The target is a MucBP domain-containing protein from Streptococcus suis.

Target sequence: AHAPENGVVKEGEQTITYEYKEKVETPVVKTGSVVARYVIEGTEDEIADDKSVKPTDTPVDEPYGDTPPATITKDGKTYELVRTRTNEGDAPSNGTVVEGEQTITYEYKEKVETPV

Starting nanobody, numbered sequentially along the chain: QVQLVESGGGLVQAGGSLRLSCAASGRTGSIRVMGWFRQAPGKEREFVAAIGRRLGTTYYADSVKGRFTISRDNAKNTVYLQMNSLKPEDTAVYYCAASLTSPGAQSPEDNYDYWGQGTQVTVSS

Modelled complex:
């Protein structure tokens, strides 16, 4: 039915316009988000600002993927990527959006320069 | 390790508003989600709202959507619940909770690791 309207039916000889409109509920779209954080291996010590991989209004089931930087420099130190953390509560670097704020945790280790 | 302290509860007439606050202290860096639950007399504790720490992603129980708003101030490690258009059925003890994981939109209370003492909200008709 086009142009819904509360219960009023107006008919011509050739045309029936049916409008119903009690209370039209907009379908609820479930959404989520994906954020990446960058920490020192085995700690919660952050070495870079968060990256928004998918914003807070991303529809559920939207695919996401993220590639972290191979290195991060902070306070004159160079850190190199070790792994994507897989603890409880950590999101994979690739997946699909679910309801919630999913957090990808990338772990980094300070690069130790070999003495010359 | 994390302590949560609620404030802002009280008595209010139907149609009124209240704002609850929950300040987190201690090792708050591991918190991923903070939220609110409520328990009316003789009922099980139920989810109300939650907010993600990093992006501010929000979730609401259907019974409060459009009336309640959860927000945060990360600098103060505080979350707020603005409760508008209050109804007598909103009368309950409201509990702040924090999770070290990223639970879904409406997660069971066992997914929350830390809890406040609760604050009473009473809505008179």
């Amino acid at each position: 039915a086009h142009a819904p309207e509360n219960g009023v039916v107006k008919e011509g000889e050739q045309t029936i316009t049916y409008e119903y409109k009690e209370k039209v509920e907009t379908p609820v779209v479930k959404t989520g988000s994906v954020v990446a954080r960058y920490v020192i291996e085995g700690t919660e010590d952050e070495i870079a600002d968060d990256k928004s991989v998918k914003p807070t209004d991303t529809p559920v089931d939207e695919p996401y993927g993220d590639t972290p930087p191979a290195t991060i420099t902070k306070d004159g130190k160079t850190y190199e990527l070790v792994r994507t953390r897989t603890n409880e509560g950590d999101a994979p670097s690739n997946g699909t959006v679910v309801e919630g704020e999913q957090t990808i945790t990338y772990e980094y280790k300070e690069k130790v320069e070999t003495p010359v | 390790q994390v302590q949560l302290v609620e404030s802002g509860g009280g008595l209010v007439q139907a149609g009124g508003s209240l704002r609850l606050s929950c300040a987190a202290s201690g090792r708050t860096g591991s918190i991923r989600v903070m939220g609110w639950f409520r328990q009316a007399p003789g009922k099980e504790r139920e989810f109300v709202a939650a907010i993600g720490r990093r992006l501010g992603t929000t979730y609401y129980a259907d019974s409060v959507k459009g009336r309640f708003t959860i927000s945060r101030d990360n600098a103060k490690n505080t979350v707020y619940l603005q409760m508008n258009s209050l109804k007598p059925e909103d009368t309950a003890v409201y509990y702040c909770a924090a999770s070290l994981t990223s639970p879904g939109a409406q997660s069971p209370e066992d997914n929350y690791d830390y809890w406040g003492q609760g604050t009473q909200v009473t809505v008179s008709s």

All the structures here, and all the verdicts on binding drawn from them, are computed rather than measured.

We begin with Thr57→Ser, in the nanobody's CDR2. This threonine lies against the target's Gly32, Ser33 and Glu101, hydrogen bonds to the latter two, and also reaches Glu101 through its backbone. Predicted affinity decreases relative to the starting design. The variant has no reliably modelled binding position, so we can only infer why: serine keeps the hydroxyl but lacks a methyl group, and may fill the site too sparsely.

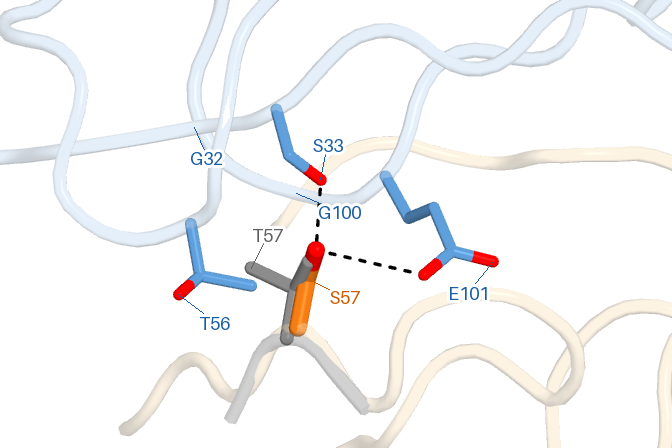
Thr57→Ser near the target's Gly32, Ser33 and Glu101, with the old side chain in gray, the new one in orange and target residues in blue. Dashes in these pictures mark polar contacts in a single prediction; the discussion ignores those that don't recur across predictions.

Round two stays in CDR2, with Arg54→Phe. The arginine forms salt bridges with the target's Glu46 and Asp50 and rests against Val35 and Arg37, despite sharing the latter's charge. Here predicted affinity falls sharply, and the complex cannot be modelled with confidence. A neutral ring removes the like-charge pairing, but it cannot form salt bridges, which are probably worth much more.

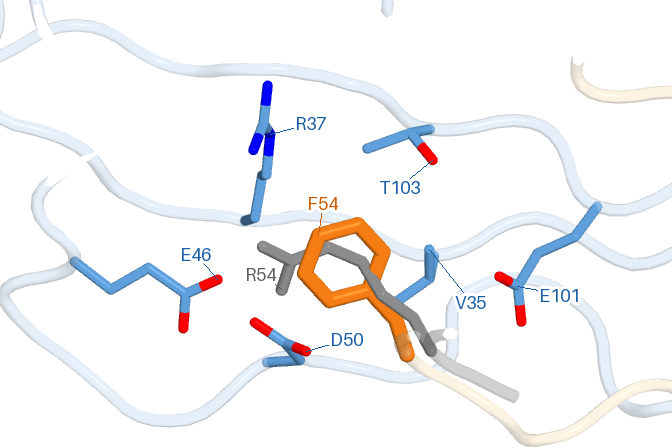
Arg54→Phe with the target's Val35, Arg37, Glu46 and Asp50.

Now to CDR3 and Pro103→Ile. The proline only grazes the target's Glu99 and Gly100. The result is a decrease in predicted affinity. Isoleucine brushes those same residues and Glu101, while the nanobody's Thr57 loses its backbone hydrogen bond to Glu101. The branched side chain seems to disturb the fit nearby without finding a real contact of its own.

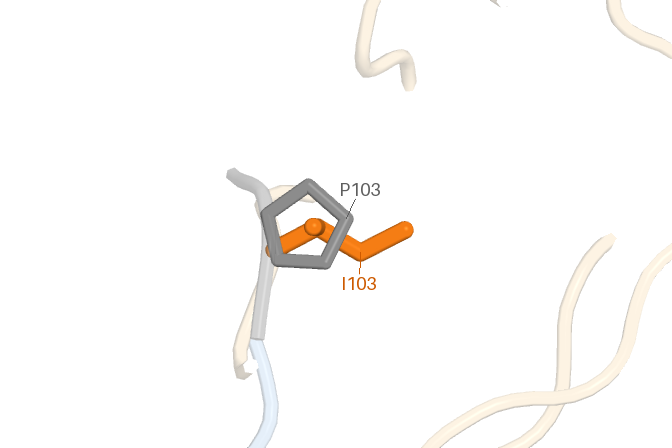
Pro103→Ile, with no target residue close enough to be drawn.

Round four tries Thr57→Tyr, replacing the small side chain that hydrogen bonds to the target's Ser33 and Glu101. Predicted affinity drops steeply, and no dependable complex emerges. Tyrosine has a hydroxyl too, but carries it on a broad, rigid ring, which may be hard to accommodate where the nanobody's backbone runs so close to the target.

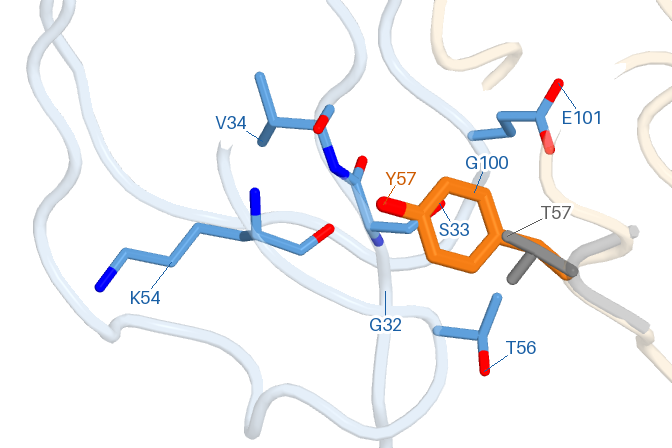
Thr57→Tyr laid onto the earlier design's pose, near the target's Gly32, Ser33, Lys54, Thr56 and Glu101.

Thr57→Val asks a different question of the same contacts with the target's Gly32, Ser33 and Glu101: valine has nearly threonine's shape, with a methyl in place of the hydroxyl. The answer is a large decrease in predicted affinity, with the binding position left uncertain. Since the shape hardly changes, the likely lesson is that this position needs a side chain that can hydrogen bond.

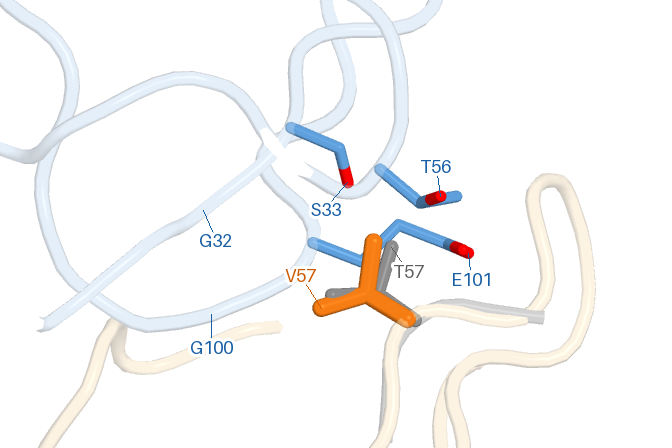
Thr57→Val laid onto the earlier design's pose, near the target's Gly32, Ser33 and Glu101.

In round six we have Ser102→Asn, in CDR3, where the serine hydrogen bonds to the backbone of the target's Glu101. Predicted affinity goes down. There is no trustworthy structure to inspect, but a longer amide may be unable to make a bond that suits a short hydroxyl.

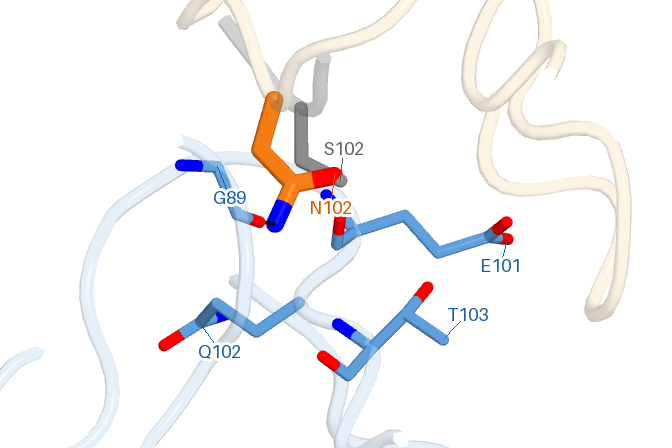
Ser102→Asn beside the target's Gly89, Glu101, Gln102 and Thr103.

Next comes Pro103→Tyr, at the proline that makes only glancing contact with the target's Glu99 and Gly100. Predicted affinity increases. The tyrosine settles against the target's Gly89, Val98, Gly100 and Gln102, and a backbone-to-backbone hydrogen bond to Glu101 appears. Glycines leave the target's main chain exposed, which plausibly suits a flat ring, and replacing proline also frees a backbone NH. We carry Tyr103 forward in the best design so far.

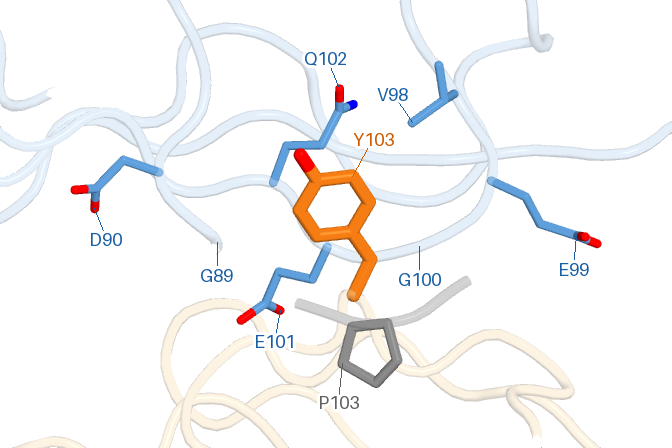
Pro103→Tyr among the target's Gly89, Val98, Gly100, Glu101 and Gln102.

On that design, round eight makes Thr101→Ala. This CDR3 threonine leans against the target's Glu88. Predicted affinity decreases greatly, and the nanobody can no longer be placed with confidence. One modest contact hardly explains so large an effect, so the threonine may also help hold CDR3 in shape.

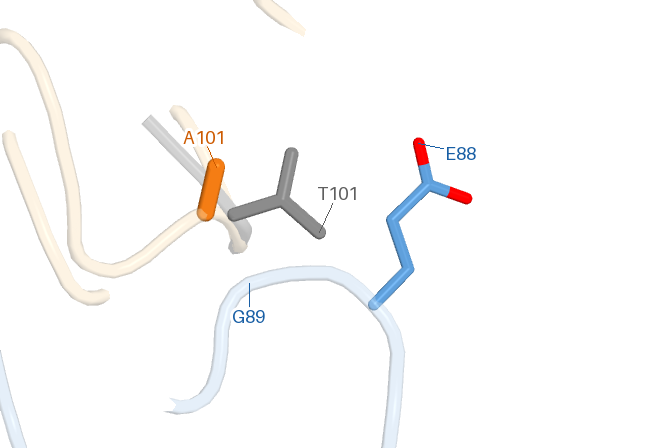
Thr101→Ala beside the target's Glu88 and Gly89.

With Tyr103→Leu, an aliphatic side chain replaces the ring lying against the target's Gly89, Val98, Gly100 and Gln102. We see a steep fall in predicted affinity. Leucine keeps the backbone bond to Glu101 but sits closely against only Gly100, and the nanobody's Tyr59 loses contact with the target's Glu99. The backbone bond alone is apparently not enough; tyrosine's broad coverage seems to matter.

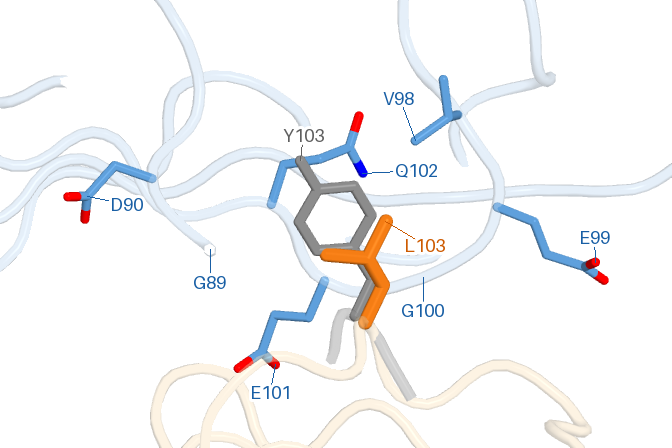
Tyr103→Leu among the target's Gly89, Val98, Gly100, Glu101 and Gln102.

Round ten moves to CDR1 with Gly29→Phe. The glycine sits at the fringe of the interface, just brushing the target's Arg37 and Glu44. Predicted affinity is much lower, with no convincing model of the complex. Those faint contacts do not explain it. Perhaps the loop needs glycine's flexibility, or has no room for a ring.

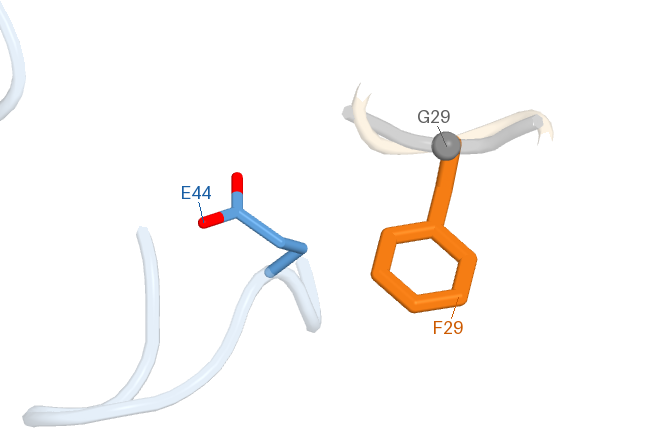
Gly29→Phe near the target's Glu44.

Also in CDR1 is Arg32→His. The nanobody's arginine forms a salt bridge with the target's Asp90, hydrogen bonds to the backbone of Gly89 and lies against both, with the positive Arg37 close by. The mutation brings a large decrease in predicted affinity and leaves the docking uncertain. Histidine is shorter and mostly uncharged at neutral pH, so it probably cannot sustain the link to Asp90.

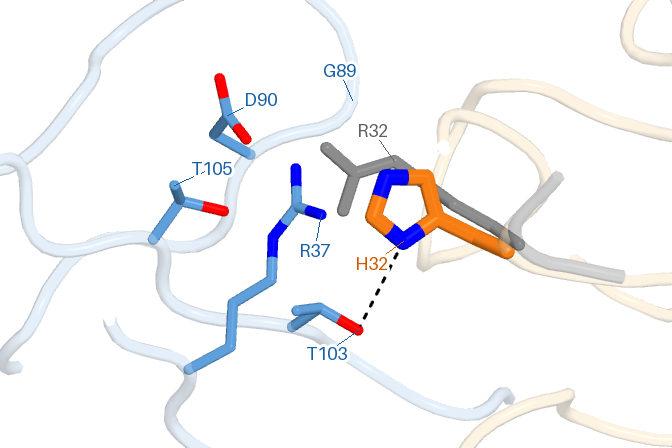
Arg32→His with the target's Arg37, Gly89, Asp90 and Thr103.

Arg32→Leu puts a purely hydrophobic side chain in place of that same partner of the target's Gly89 and Asp90. Predicted affinity again falls a long way, and no reliable complex is found. Together, these two rounds suggest that arginine's reach and charge outweigh any repulsion from the target's Arg37.

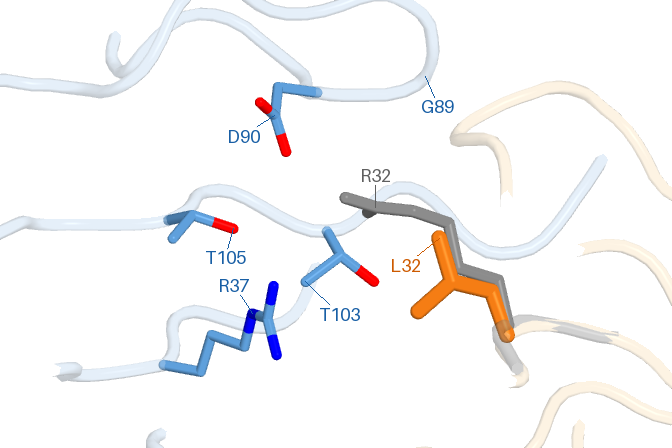
Arg32→Leu laid onto the earlier design's pose, near the target's Arg37, Gly89 and Asp90.

Round thirteen is Thr57→Gln. In the best design so far, the threonine hydrogen bonds to the target's Ser33 and Glu101 and touches Thr56. This time predicted affinity rises. Glutamine keeps the backbone bond to Glu101 but takes new partners, hydrogen bonding to the target's Thr31 and to both the side chain and backbone of Asp57, while lying along Gly32 and Thr56. A slender, flexible side chain with a polar tip can apparently reach groups that serine and valine cannot, without tyrosine's rigid bulk. Gln57 joins Tyr103 in the best design so far.

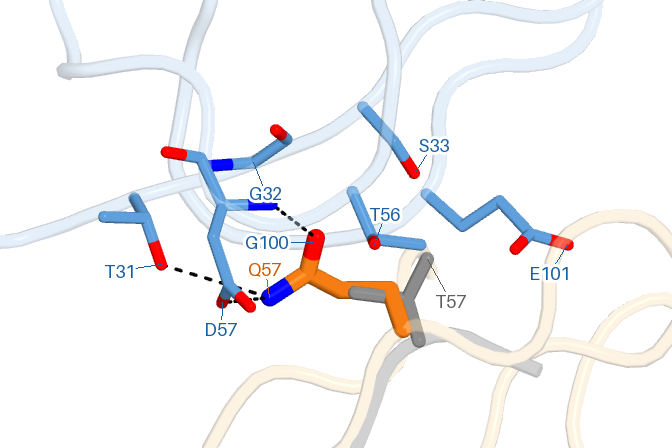
Thr57→Gln among the target's Thr31, Gly32, Thr56, Asp57 and Glu101.

With Gln57 in place, Thr101→Ala comes up again, the threonine still resting on the target's Glu88. Predicted affinity decreases sharply here too. Now there is a structure to examine: alanine loses Glu88 and only skims Gly89. The nanobody's Tyr103 also loses its close fit to the target's Val98 and Gly100, and its Arg32 sits less snugly against Asp90. That supports the idea that Thr101 positions other parts of the interface.

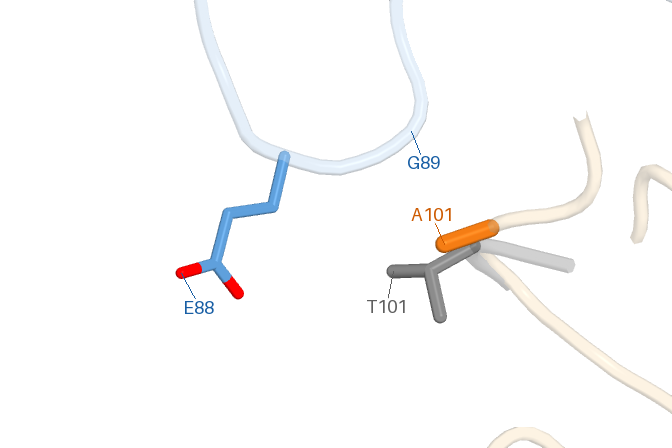
Thr101→Ala in the Gln57 design, beside the target's Glu88 and Gly89.

Thr101→Ser keeps the hydroxyl of the residue touching the target's Glu88 and removes only a methyl. A large loss of predicted affinity follows. Serine, like alanine, merely brushes Gly89, and the nanobody shifts on the target. Its Arg32 and Ser102 pick up new contacts, but Gln57 loses its backbone bond to the target's Glu101, Tyr103 slips off Gly100, and Arg32 loosens against Asp90. A hydroxyl seems insufficient without threonine's branched shape.

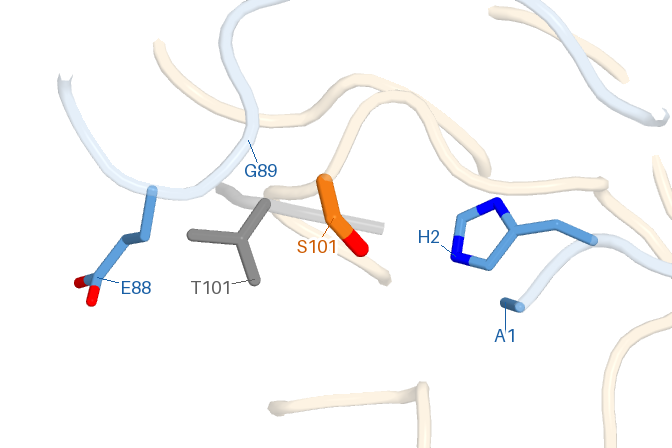
Thr101→Ser with the target's Glu88 and Gly89.

Round sixteen applies Tyr103→Leu to the Gln57 design, where the tyrosine contacts the target's Gly89, Val98, Gly100, Glu101 and Gln102. Predicted affinity drops heavily. Leucine makes only faint contact with the target from Val98 to Glu101, the backbone bond is gone, and the nanobody's Arg32 again eases away from Asp90. As with isoleucine, being hydrophobic does not appear to make up for lacking tyrosine's shape and reach.

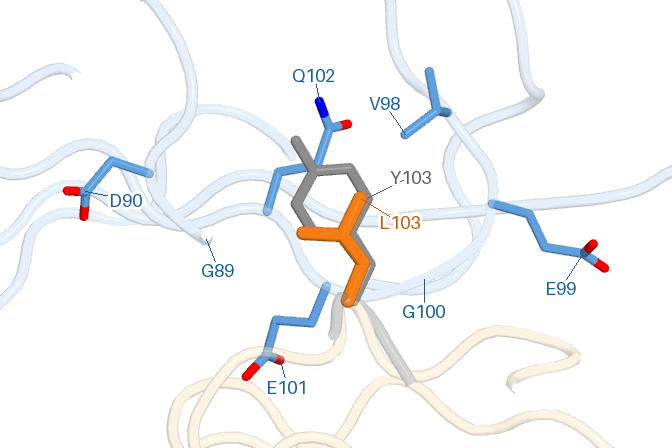
Tyr103→Leu in the Gln57 design, among the target's Gly89, Val98, Gly100, Glu101 and Gln102.

Back in CDR2, we have Tyr59→Ile. This tyrosine hydrogen bonds to the backbones of the target's Thr31 and Gly100 and lies over Glu99 and Gly100. The mutation increases predicted affinity. Isoleucine stays against Glu99 and Gly100 without either hydrogen bond, and the neighbouring Gln57 gains contact with the target's Gly100 and Glu101. There are other losses: Gln57 gives up its bond to the side chain of the target's Asp57, and the nanobody's Arg32 and Ala105 lose close contact with Asp90 and Glu99, respectively. The contacts do not fully explain the gain, though a smaller neighbour may let Gln57 settle in better. Ile59 stays in the best design so far.

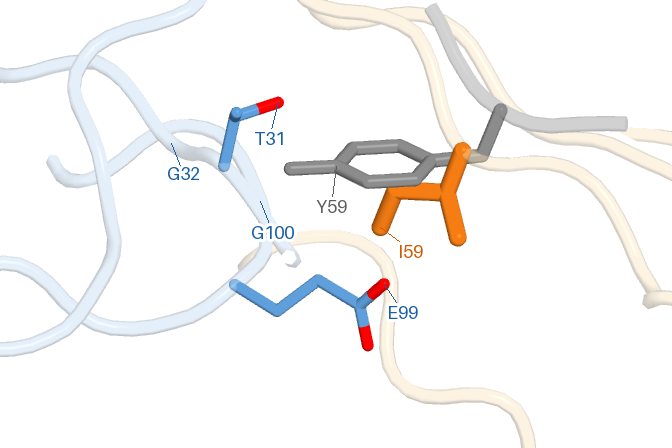
Tyr59→Ile beside the target's Thr31, Glu99 and Gly100.

Round eighteen brings Gly52→Arg, at a CDR2 glycine that lightly touches the target's Glu101. Predicted affinity decreases by a wide margin, and the complex cannot be reliably modelled. Arginine beside a glutamate could in principle form a salt bridge, but the nanobody's residues 53 to 57 all hold Glu101 through their backbones, and a large side chain probably crowds or distorts that arrangement.

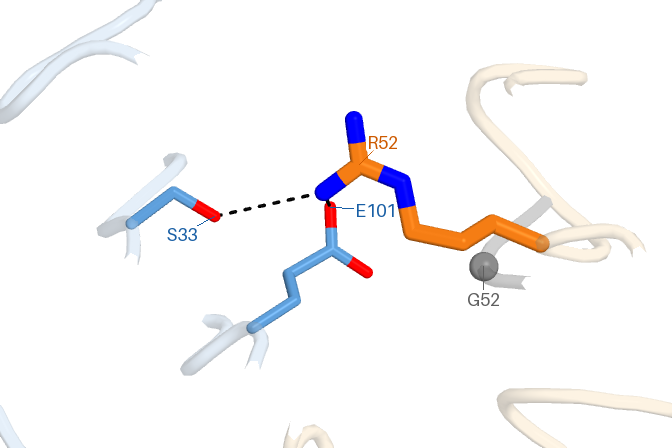
Gly52→Arg near the target's Ser33 and Glu101.

The best design overall is therefore Thr57→Gln + Tyr59→Ile + Pro103→Tyr. Its predicted affinity is far higher than at the start, and its interface is modelled with confidence.

Final sequence: QVQLVESGGGLVQAGGSLRLSCAASGRTGSIRVMGWFRQAPGKEREFVAAIGRRLGQTIYADSVKGRFTISRDNAKNTVYLQMNSLKPEDTAVYYCAASLTSYGAQSPEDNYDYWGQGTQVTVSS

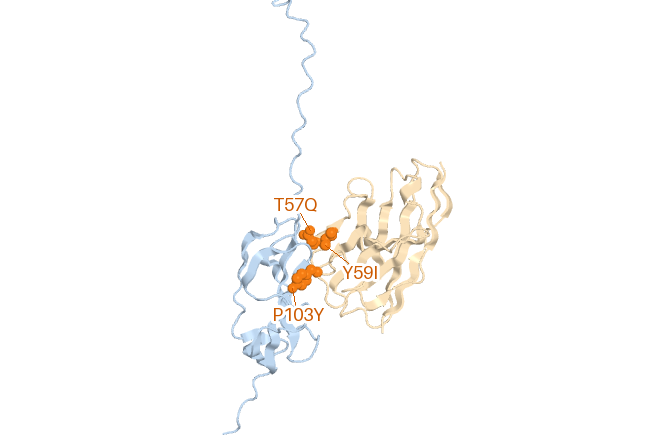
The whole final complex, with the target in pale blue, the nanobody in pale orange and the side chains that differ from the start as orange spheres.

So what does this target want from a binder? The predictions favor an interface centred on the target's Glu101, held by the backbone of CDR2 residues 53 to 57 and of residue 103 in CDR3. Around that centre they favor two arginines on the nanobody: Arg54 for the target's Glu46 and Asp50, and Arg32 for its Asp90, even with the target's Arg37 near both.

At nanobody position 57, they favor a long, flexible, polar side chain, glutamine, reaching the target's Thr31 and the backbone of Asp57. At 59, a compact hydrophobic isoleucine over the target's Glu99 and Gly100 does better than tyrosine. At 103 the preference runs the other way, with a tyrosine ring spread across the target's Val98, Gly100 and Gln102. Position 101 does best as threonine against the target's Glu88, and 102 does better as serine than as asparagine.

The predictions argue against giving up either arginine's charge, trimming Thr101, placing leucine or isoleucine at 103, or using serine, valine or tyrosine at 57. They also argue against bulky replacements for the nanobody's Gly29 and Gly52, which hardly touch the target yet seem to need to stay small.